Changing a minibinder against a Deinococcus CheY-like protein

The target is a putative response regulator, CheY, from Deinococcus: MRPTLRILLLEPDPGDLLLVQEALSRHPAVAVTCCQCAADVLSALRDPDLTLPHLILMEPYLPKESGVDLIRTIKNDPRSGFIPLIALSSVDDMASVALAYSLGVSSYVLKPSTYKDFEARLDAMLNFWHFAGQHLPVAQ

The starting binder is a helical miniprotein of 91 residues: MKEELAKLFEELSEVSKEAIKKMDEGDEEKVEELAKKAKELAKEIEKLTGSPFYASLFLGIEAGTDTEAKILLLEAYYTGQSVAKRIRRNQ

Co-folded model of the target and the binder:
């Protein structure tokens, strides 16, 4: 049996949130903590009573706050900096993608235009990061 | 984790980065050569990990526009670097 992969999710668009949650629900070895904003993410990562996630999955381009600043904060904190951060976004200009990687994003995943492709993309990503979680350390 | 797996992730990462560079230079022949090498590496990684992740990336690279292909190649590069660093940290 595969160990549970803990995912911290920040997706501000309600339609995309529903799609991501539906895709994740097909993976019984995945536990998701949904966050509504950057403050929720930081609170979850800094809460001594909560177990750190294996993976952060987030939209970097937030409607009313800086996802860039959030990523920078997460990656500069020694408690959370080693957690793989996966950007999931429809923003496809190369400058935006390059900026995310310069901040330490592990993967920038473009949101596909169809539900079927979106589900398949998430399935492949989850299967890969289950491998990484079983064979590689999560940040202390 | 085995040194060979770390080398495969590092090599795929470097091939992906070089492919982006050659795309920007318009060197189509070199891009094709690098794409073939990347697919071979993705198959080896899939054998060792049981994950089709890189194979699915390279299908998307072949099907996409140049911009989409570059974004997916960046994903292959950075994911591979992250995993290789983690493997070597455990050795």
């Amino acid at each position: 049996m595969r160990p549970t992969l803990r995912i911290l999710l920040l997706e501000p668009d309600p339609g995309d949130l529903l799609l991501v949650q539906e895709a994740l629900s097909r993976h019984p070895a995945v536990a998701v903590t949904c966050c509504q904003c950057a403050a929720d993410v930081l609170s979850a990562l800094r809460d001594p009573d909560l177990t750190l996630p294996h993976l952060i999955l987030m939209e970097p381009y937030l409607p009313k706050e800086s996802g860039v600043d959030l990523i920078r904060t997460i990656k500069n904190d020694p408690r959370s900096g080693f957690i793989p951060l996966i950007a999931l976004s429809s923003v496809d200009d190369m400058a935006s993608v390059a900026l995310a990687y310069s901040l330490g994003v592990s993967s920038y995943v473009l949101k596909p235009s169809t539900y079927k492709d979106f589900e398949a993309r998430l399935d492949a990503m989850l299967n890969f990061w289950h491998f990484a979680g079983q064979h590689l350390p999560v940040a202390q | 984790m085995k040194e060979e797996l770390a080398k495969l992730f590092e090599e795929l990462s470097e091939v992906s980065k070089e492919a982006i560079k050659k795309m920007d230079e318009g060197d189509e022949e070199k891009v094709e050569e690098l794409a073939k090498k990347a697919k071979e590496l993705a198959k080896e990684i899939e054998k060792l990990t049981g994950s089709p992740f890189y194979a699915s990336l390279f299908l998307g690279i072949e099907a996409g526009t140049d911009t989409e292909a570059k974004i997916l190649l960046l994903e292959a590069y950075y994911t591979g670097q992250s995993v290789a660093k983690r493997i070597r940290r455990n050795q």

The site on the target spans a helix bearing M94, V97 and Y101, a strand from S107 to L110, a helix bearing R121, M125, F128 and W129, and the tail around L136. The binder lays its fourth helix across this surface, while F9 from its first helix and F53 and Y54 from its third gather around the target's F128.

All structures and effects here come from computer predictions, compared between designs, and none is measured. Each mutant is built on and judged against the parent sequence, meaning the best design up to that point.

The first mutant combines L5Y and T79N, and predicted binding is about the same. In the fourth helix, T79 hydrogen-bonds to the target's S106 and S107 and rests against F128 and W129. Asparagine keeps only the bond to S107, while the binder's N90 gains one to the backbone of the target's H135. Position 5, which grazed the target's F131, makes no lasting contact as tyrosine. Neither change is kept.

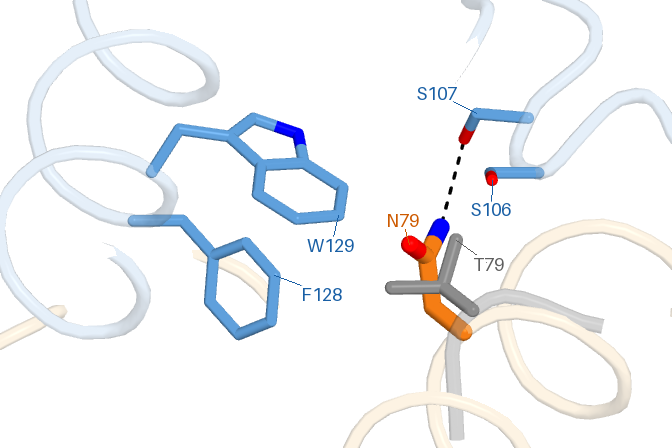
T79N beside the target's S106, S107, F128 and W129, with the old side chain in gray, the new one in orange and target residues in blue. Only one of the repeated predictions is pictured each time, with dashes for its possible hydrogen bonds; a bond that most other predictions lack is treated as absent in the text.

With L74S, predicted binding is weaker. L74, in the fourth helix, lies against the target's Y101, and the mutant cannot be placed reliably on the target. Small, polar serine probably covers the ring poorly and may make the helix less stable. Leucine stays.

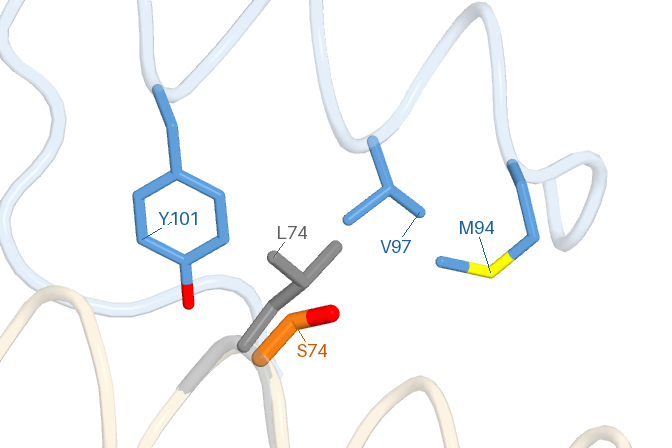
L74S with the target's M94, V97 and Y101.

T79V gives stronger predicted binding. Valine has nearly the shape of threonine, with a methyl in place of the hydroxyl. The hydrogen bonds to the target's S106 and S107 disappear, and the binder's Y54 loses touch with F128, but valine nestles against the target's S107, F128 and W129. A fully nonpolar side chain seems to suit these aromatic neighbours better. This mutant becomes the parent sequence.

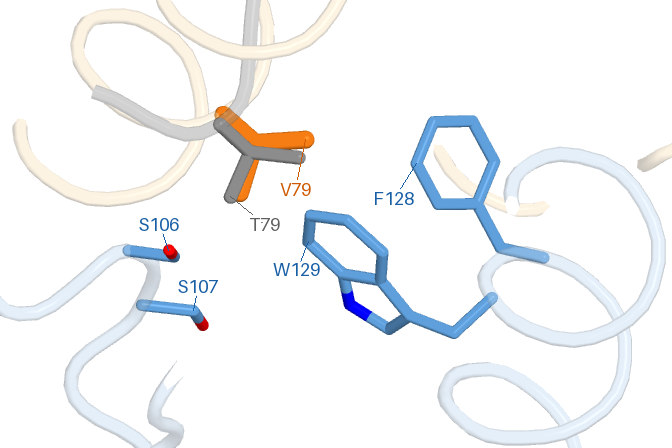
T79V among the target's S106, S107, F128 and W129.

Predicted binding is much weaker for I87D. Late in the fourth helix, I87 leans on the target's L136. No dependable complex emerges with aspartate, plausibly because a charged group gives up water beside a leucine and gets no polar partner in return. The change is dropped.

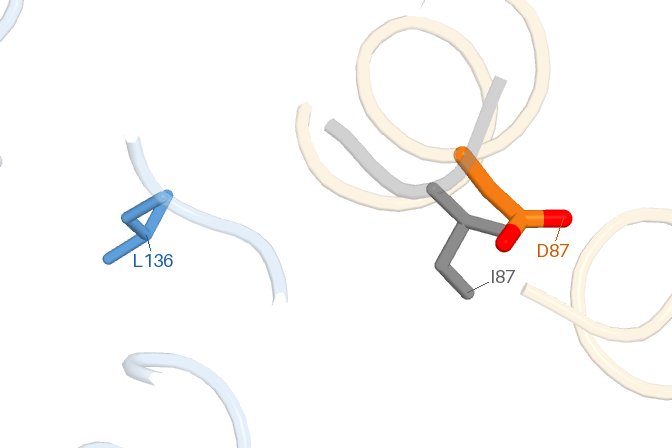
I87D next to the target's L136.

F53Y leaves predicted binding essentially unchanged. Both rings sit against the target's M125 and F128, so the added hydroxyl appears to be tolerated. Elsewhere, the binder's Y54 regains the target's F128, and its E75 loses a hydrogen bond to the target's S107. The parent sequence keeps F53.

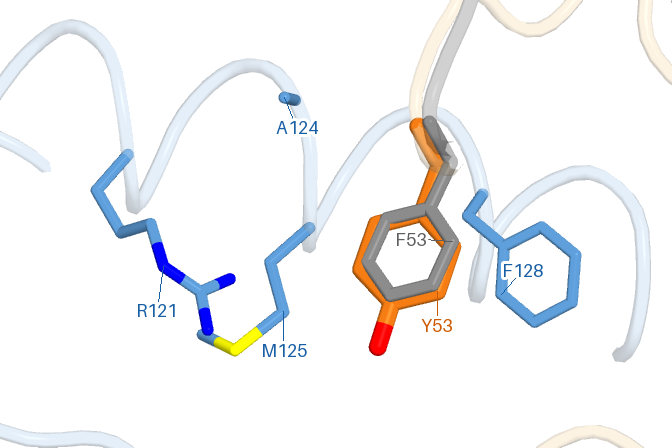
F53Y with the target's R121, A124, M125 and F128.

L72F makes predicted binding much weaker. L72, in the fourth helix, only brushes the target's R121, so its contacts do not explain why the mutant has no reliable placement. The ring may disturb the binder's own packing. Leucine is retained.

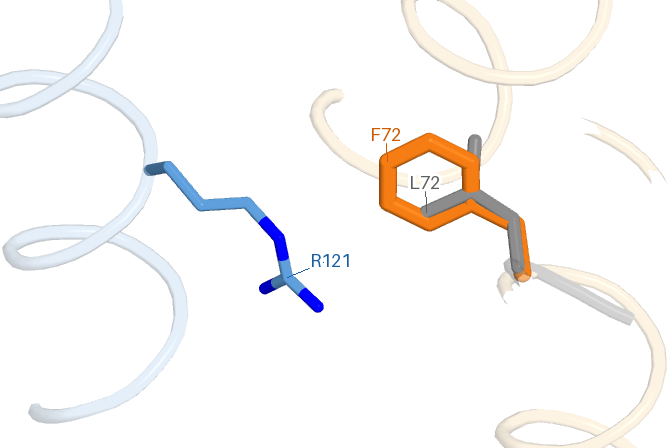
L72F near the target's R121.

For E75A together with R86L, predicted binding is much weaker. E75 forms a salt bridge with the target's R121 and a hydrogen bond with S107, while R86, farther along the fourth helix, bonds to the backbone of the target's F82. Neither nonpolar replacement can supply such side-chain bonds, and the complex becomes uncertain. Either change could be responsible, and both are discarded.

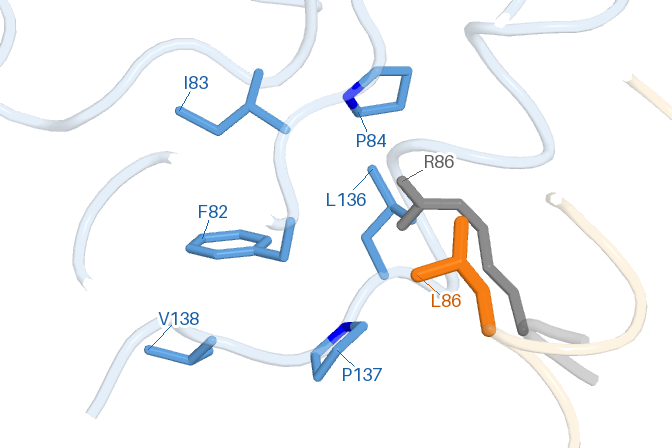
R86L with the target's F82, P84, L136 and P137.

Pairing F53M with K70R gives much weaker predicted binding. F53 covers the target's M125 and F128, and K70, early in the fourth helix, rests on the target's M94. Methionine lacks the flat ring, and arginine keeps the charge but enlarges the tip. With no trustworthy structure for the mutant, the two effects cannot be separated. The parent sequence stands.

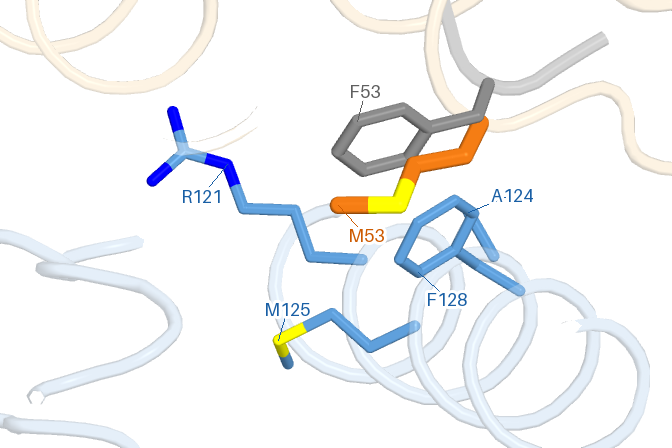
F53M with the target's R121, A124, M125 and F128.

When L72D and L74V are combined, predicted binding is much weaker. In the parent sequence, L72 just reaches the target's R121 and L74 touches M94. An aspartate near arginine might look attractive, but the mutant finds no convincing position on the target. Both replacements are shorter and favor helices less than leucine, which could unsettle the fourth helix. Neither is adopted.

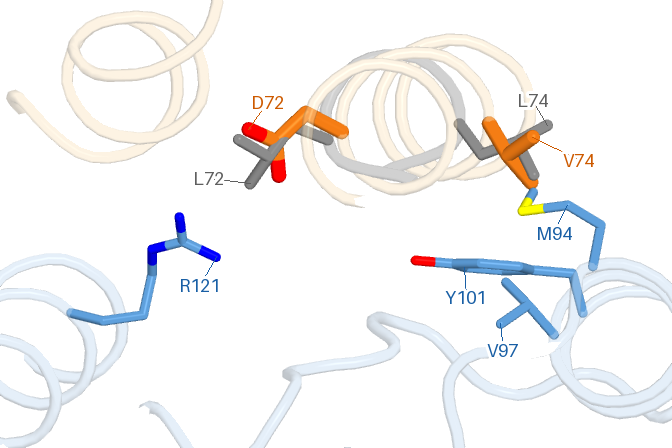
L74V and L72D with the target's M94, V97, Y101 and R121.

F9L with Y78H yields stronger predicted binding. Histidine in the fourth helix keeps the contact tyrosine made with the target's Y101, whereas L9 no longer holds steadily to the target's F128. The binder's L5 now meets the target's F131, and its loop residue S51 touches N127 and hydrogen-bonds to the backbone of F128. Smaller side chains may let the surfaces settle together, though neither change can be credited alone. Both enter the parent sequence.

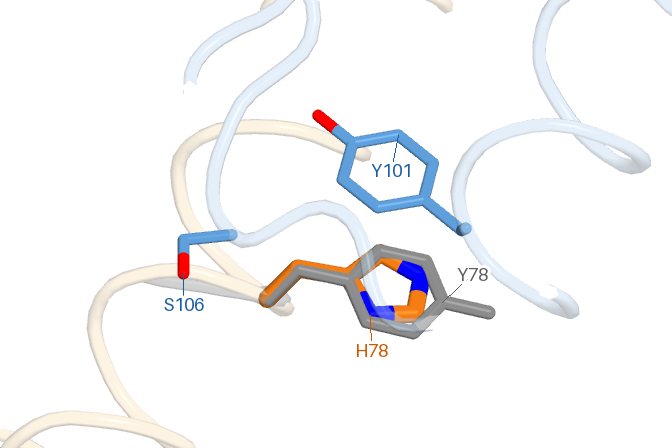
Y78H beside the target's Y101 and S106.

With F53E, predicted binding is much weaker. Glutamate still lies against the target's A124, M125 and F128, and even adds a salt bridge to R121 and a hydrogen bond to the backbone of M125. Meanwhile the binder's E75 packs less closely on the target's S107. The new bonds probably cannot repay the cost of replacing a ring with a charge on this largely nonpolar patch. F53 remains.

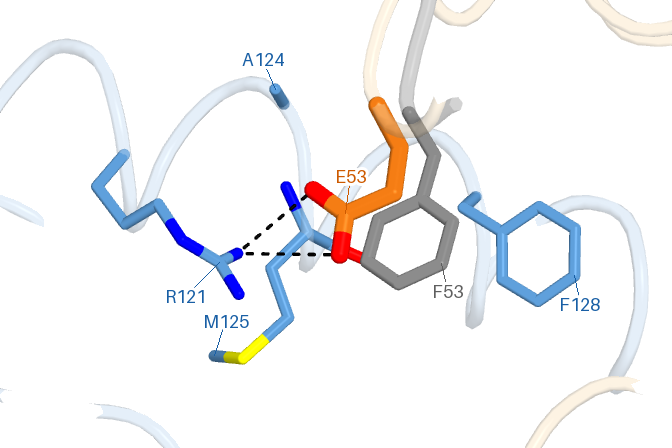
F53E with the target's R121, A124, M125 and F128.

Predicted binding is stronger with I87A. Alanine still touches the target's L136, and the binder's K2 now reaches it too. The binder's R86 moves from the backbone of the target's F82 to that of A132, also packing against that residue. Set beside I87D, this suggests that position 87 benefits from being small provided it stays nonpolar, and alanine also favors a helix. The parent sequence takes A87.

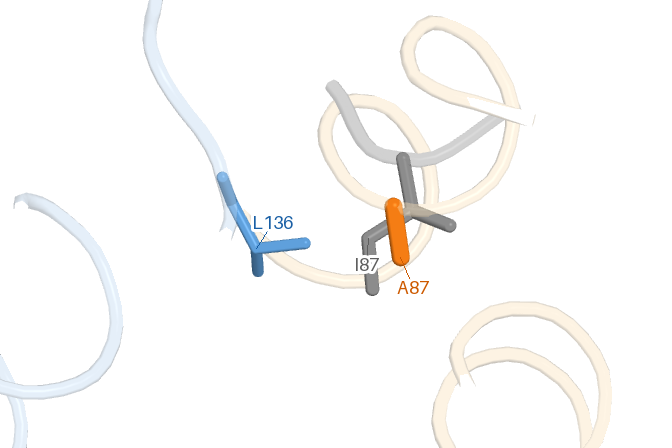
I87A next to the target's L136.

The mutant carrying I71F and E75I shows much weaker predicted binding. I71, in the fourth helix, fits among the target's D92, M94, V97 and L110, where a ring could be too bulky. Isoleucine at 75 cannot keep the salt bridge to the target's R121 or the side-chain bond to S107. The mutant's placement is uncertain, so these explanations are tentative. Both changes are set aside.

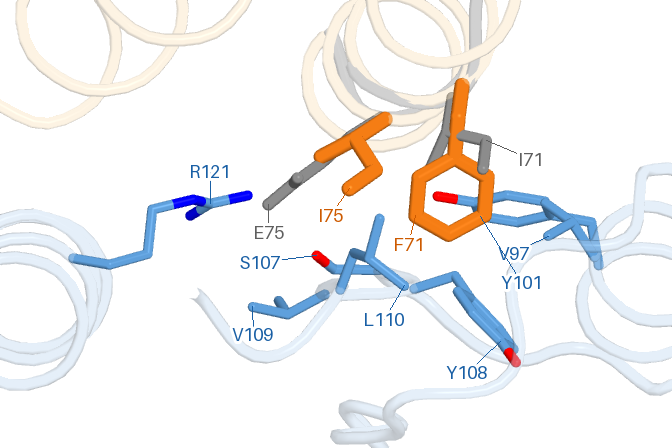
I71F and E75I, overlaid on the parent sequence's pose, with the target's V97, Y101, S107, L110 and R121.

F53H plus I71F results in much weaker predicted binding. H53 still meets the target's M125 and F128, and F71 has the same neighbours as isoleucine. Farther away, the binder's K2 leaves the target's L136 and its R86 leaves A132, although its S82 gains a bond to the target's S106. A more polar ring at 53 or crowding at 71 could be the cause, but I71F is never tested alone. The parent sequence is unchanged.

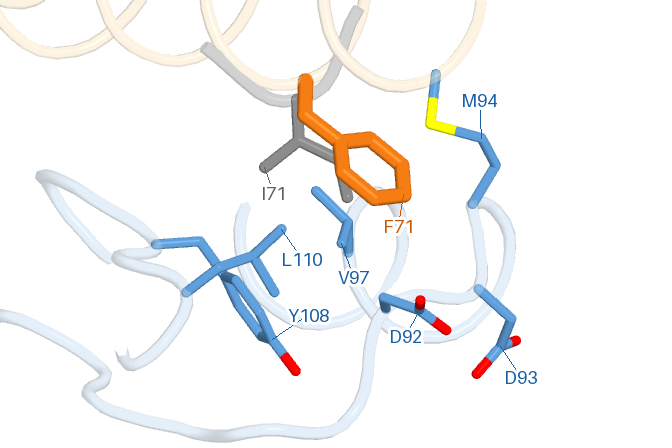
I71F among the target's D92, M94, V97 and L110.

E75D leads to much weaker predicted binding. Aspartate keeps the charge but is one carbon shorter. It hydrogen-bonds to the target's S107 and the backbone of Y108, yet the salt bridge to R121 is gone. The binder's F53 and V83 also lose the target's F128, and its V79 loses S107, despite new contacts from the first helix. Glutamate's reach apparently matters for seating the whole interface, and E75 is kept.

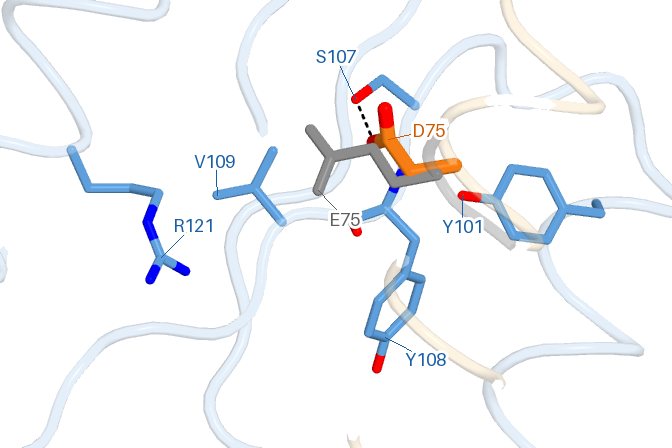
E75D with the target's Y101, S107, Y108 and R121.

Y54F makes little difference to predicted binding. Either ring rests on the target's F128, suggesting that the hydroxyl contributes little. The binder's S51 loses its bond to the backbone of the target's F128, and its R86 stops packing against A132, at no clear cost. Tyrosine stays.

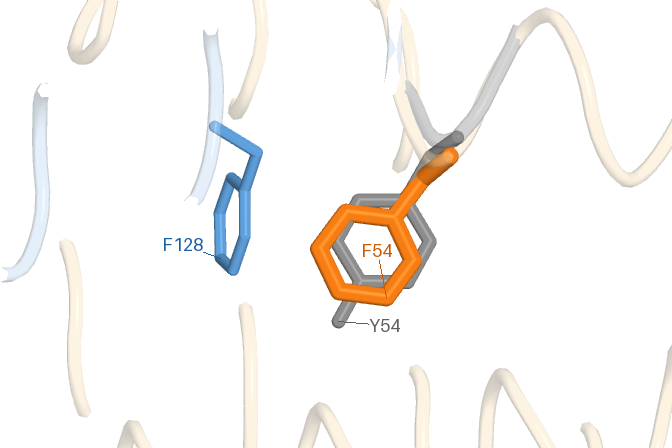
Y54F against the target's F128.

For T67I, predicted binding is about level with the parent sequence. T67, at the start of the fourth helix, skims the target's D92 and M94. Isoleucine makes fuller contact with M94, but added nonpolar surface at this edge seems to bring little. The change is not carried forward.

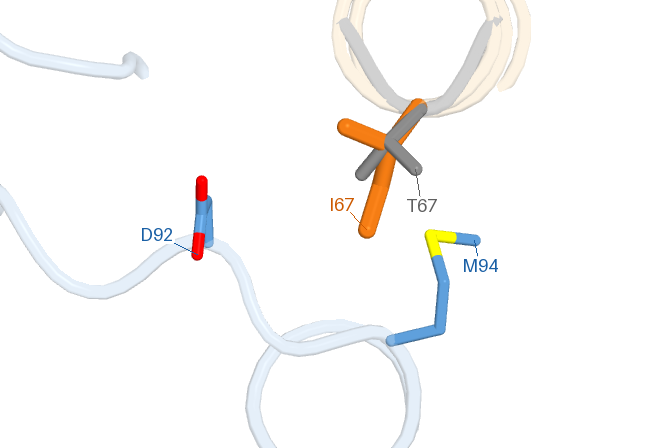
T67I near the target's D92 and M94.

The best design carries F9L, Y78H, T79V and I87A. Its modelled interface is confident, and its predicted binding is much stronger than that of the starting binder.

Its sequence is: MKEELAKLLEELSEVSKEAIKKMDEGDEEKVEELAKKAKELAKEIEKLTGSPFYASLFLGIEAGTDTEAKILLLEAYHVGQSVAKRARRNQ

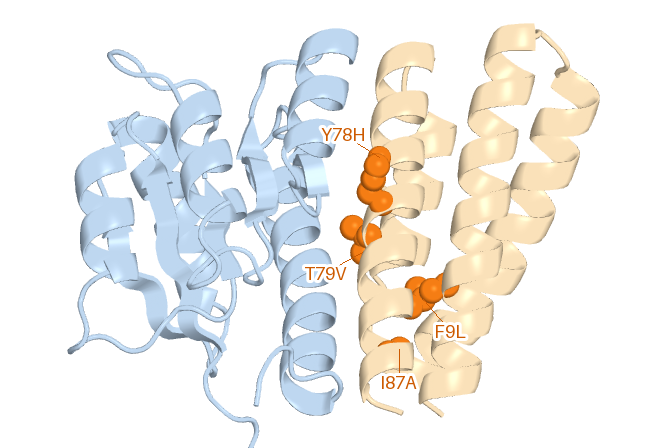
The whole final complex, with the target in pale blue, the binder in pale orange and side chains that differ from the start as orange spheres.

Against this target, the predictions favor nonpolar packing around its F128 and W129. On the binder, that means valine at 79, supported by V83, and phenylalanine or tyrosine at 53 and 54. They also favor glutamate at 75, long enough to reach the target's R121, and alanine at 87 beside the target's L136. Leucine at 9 and histidine at 78 are favored as a pair. The binder's L72 and L74 are best left alone, as are K70, I71 and R86, though the evidence for those three comes only from double mutants.

The predictions disfavor acidic residues at binder positions 53 and 87, a shorter acid at 75, a bulky ring at 72 and serine at 74. Extra hydrogen bonds or salt bridges do not guarantee stronger predicted binding here, and the fit of each side chain to its surroundings appears to count for more.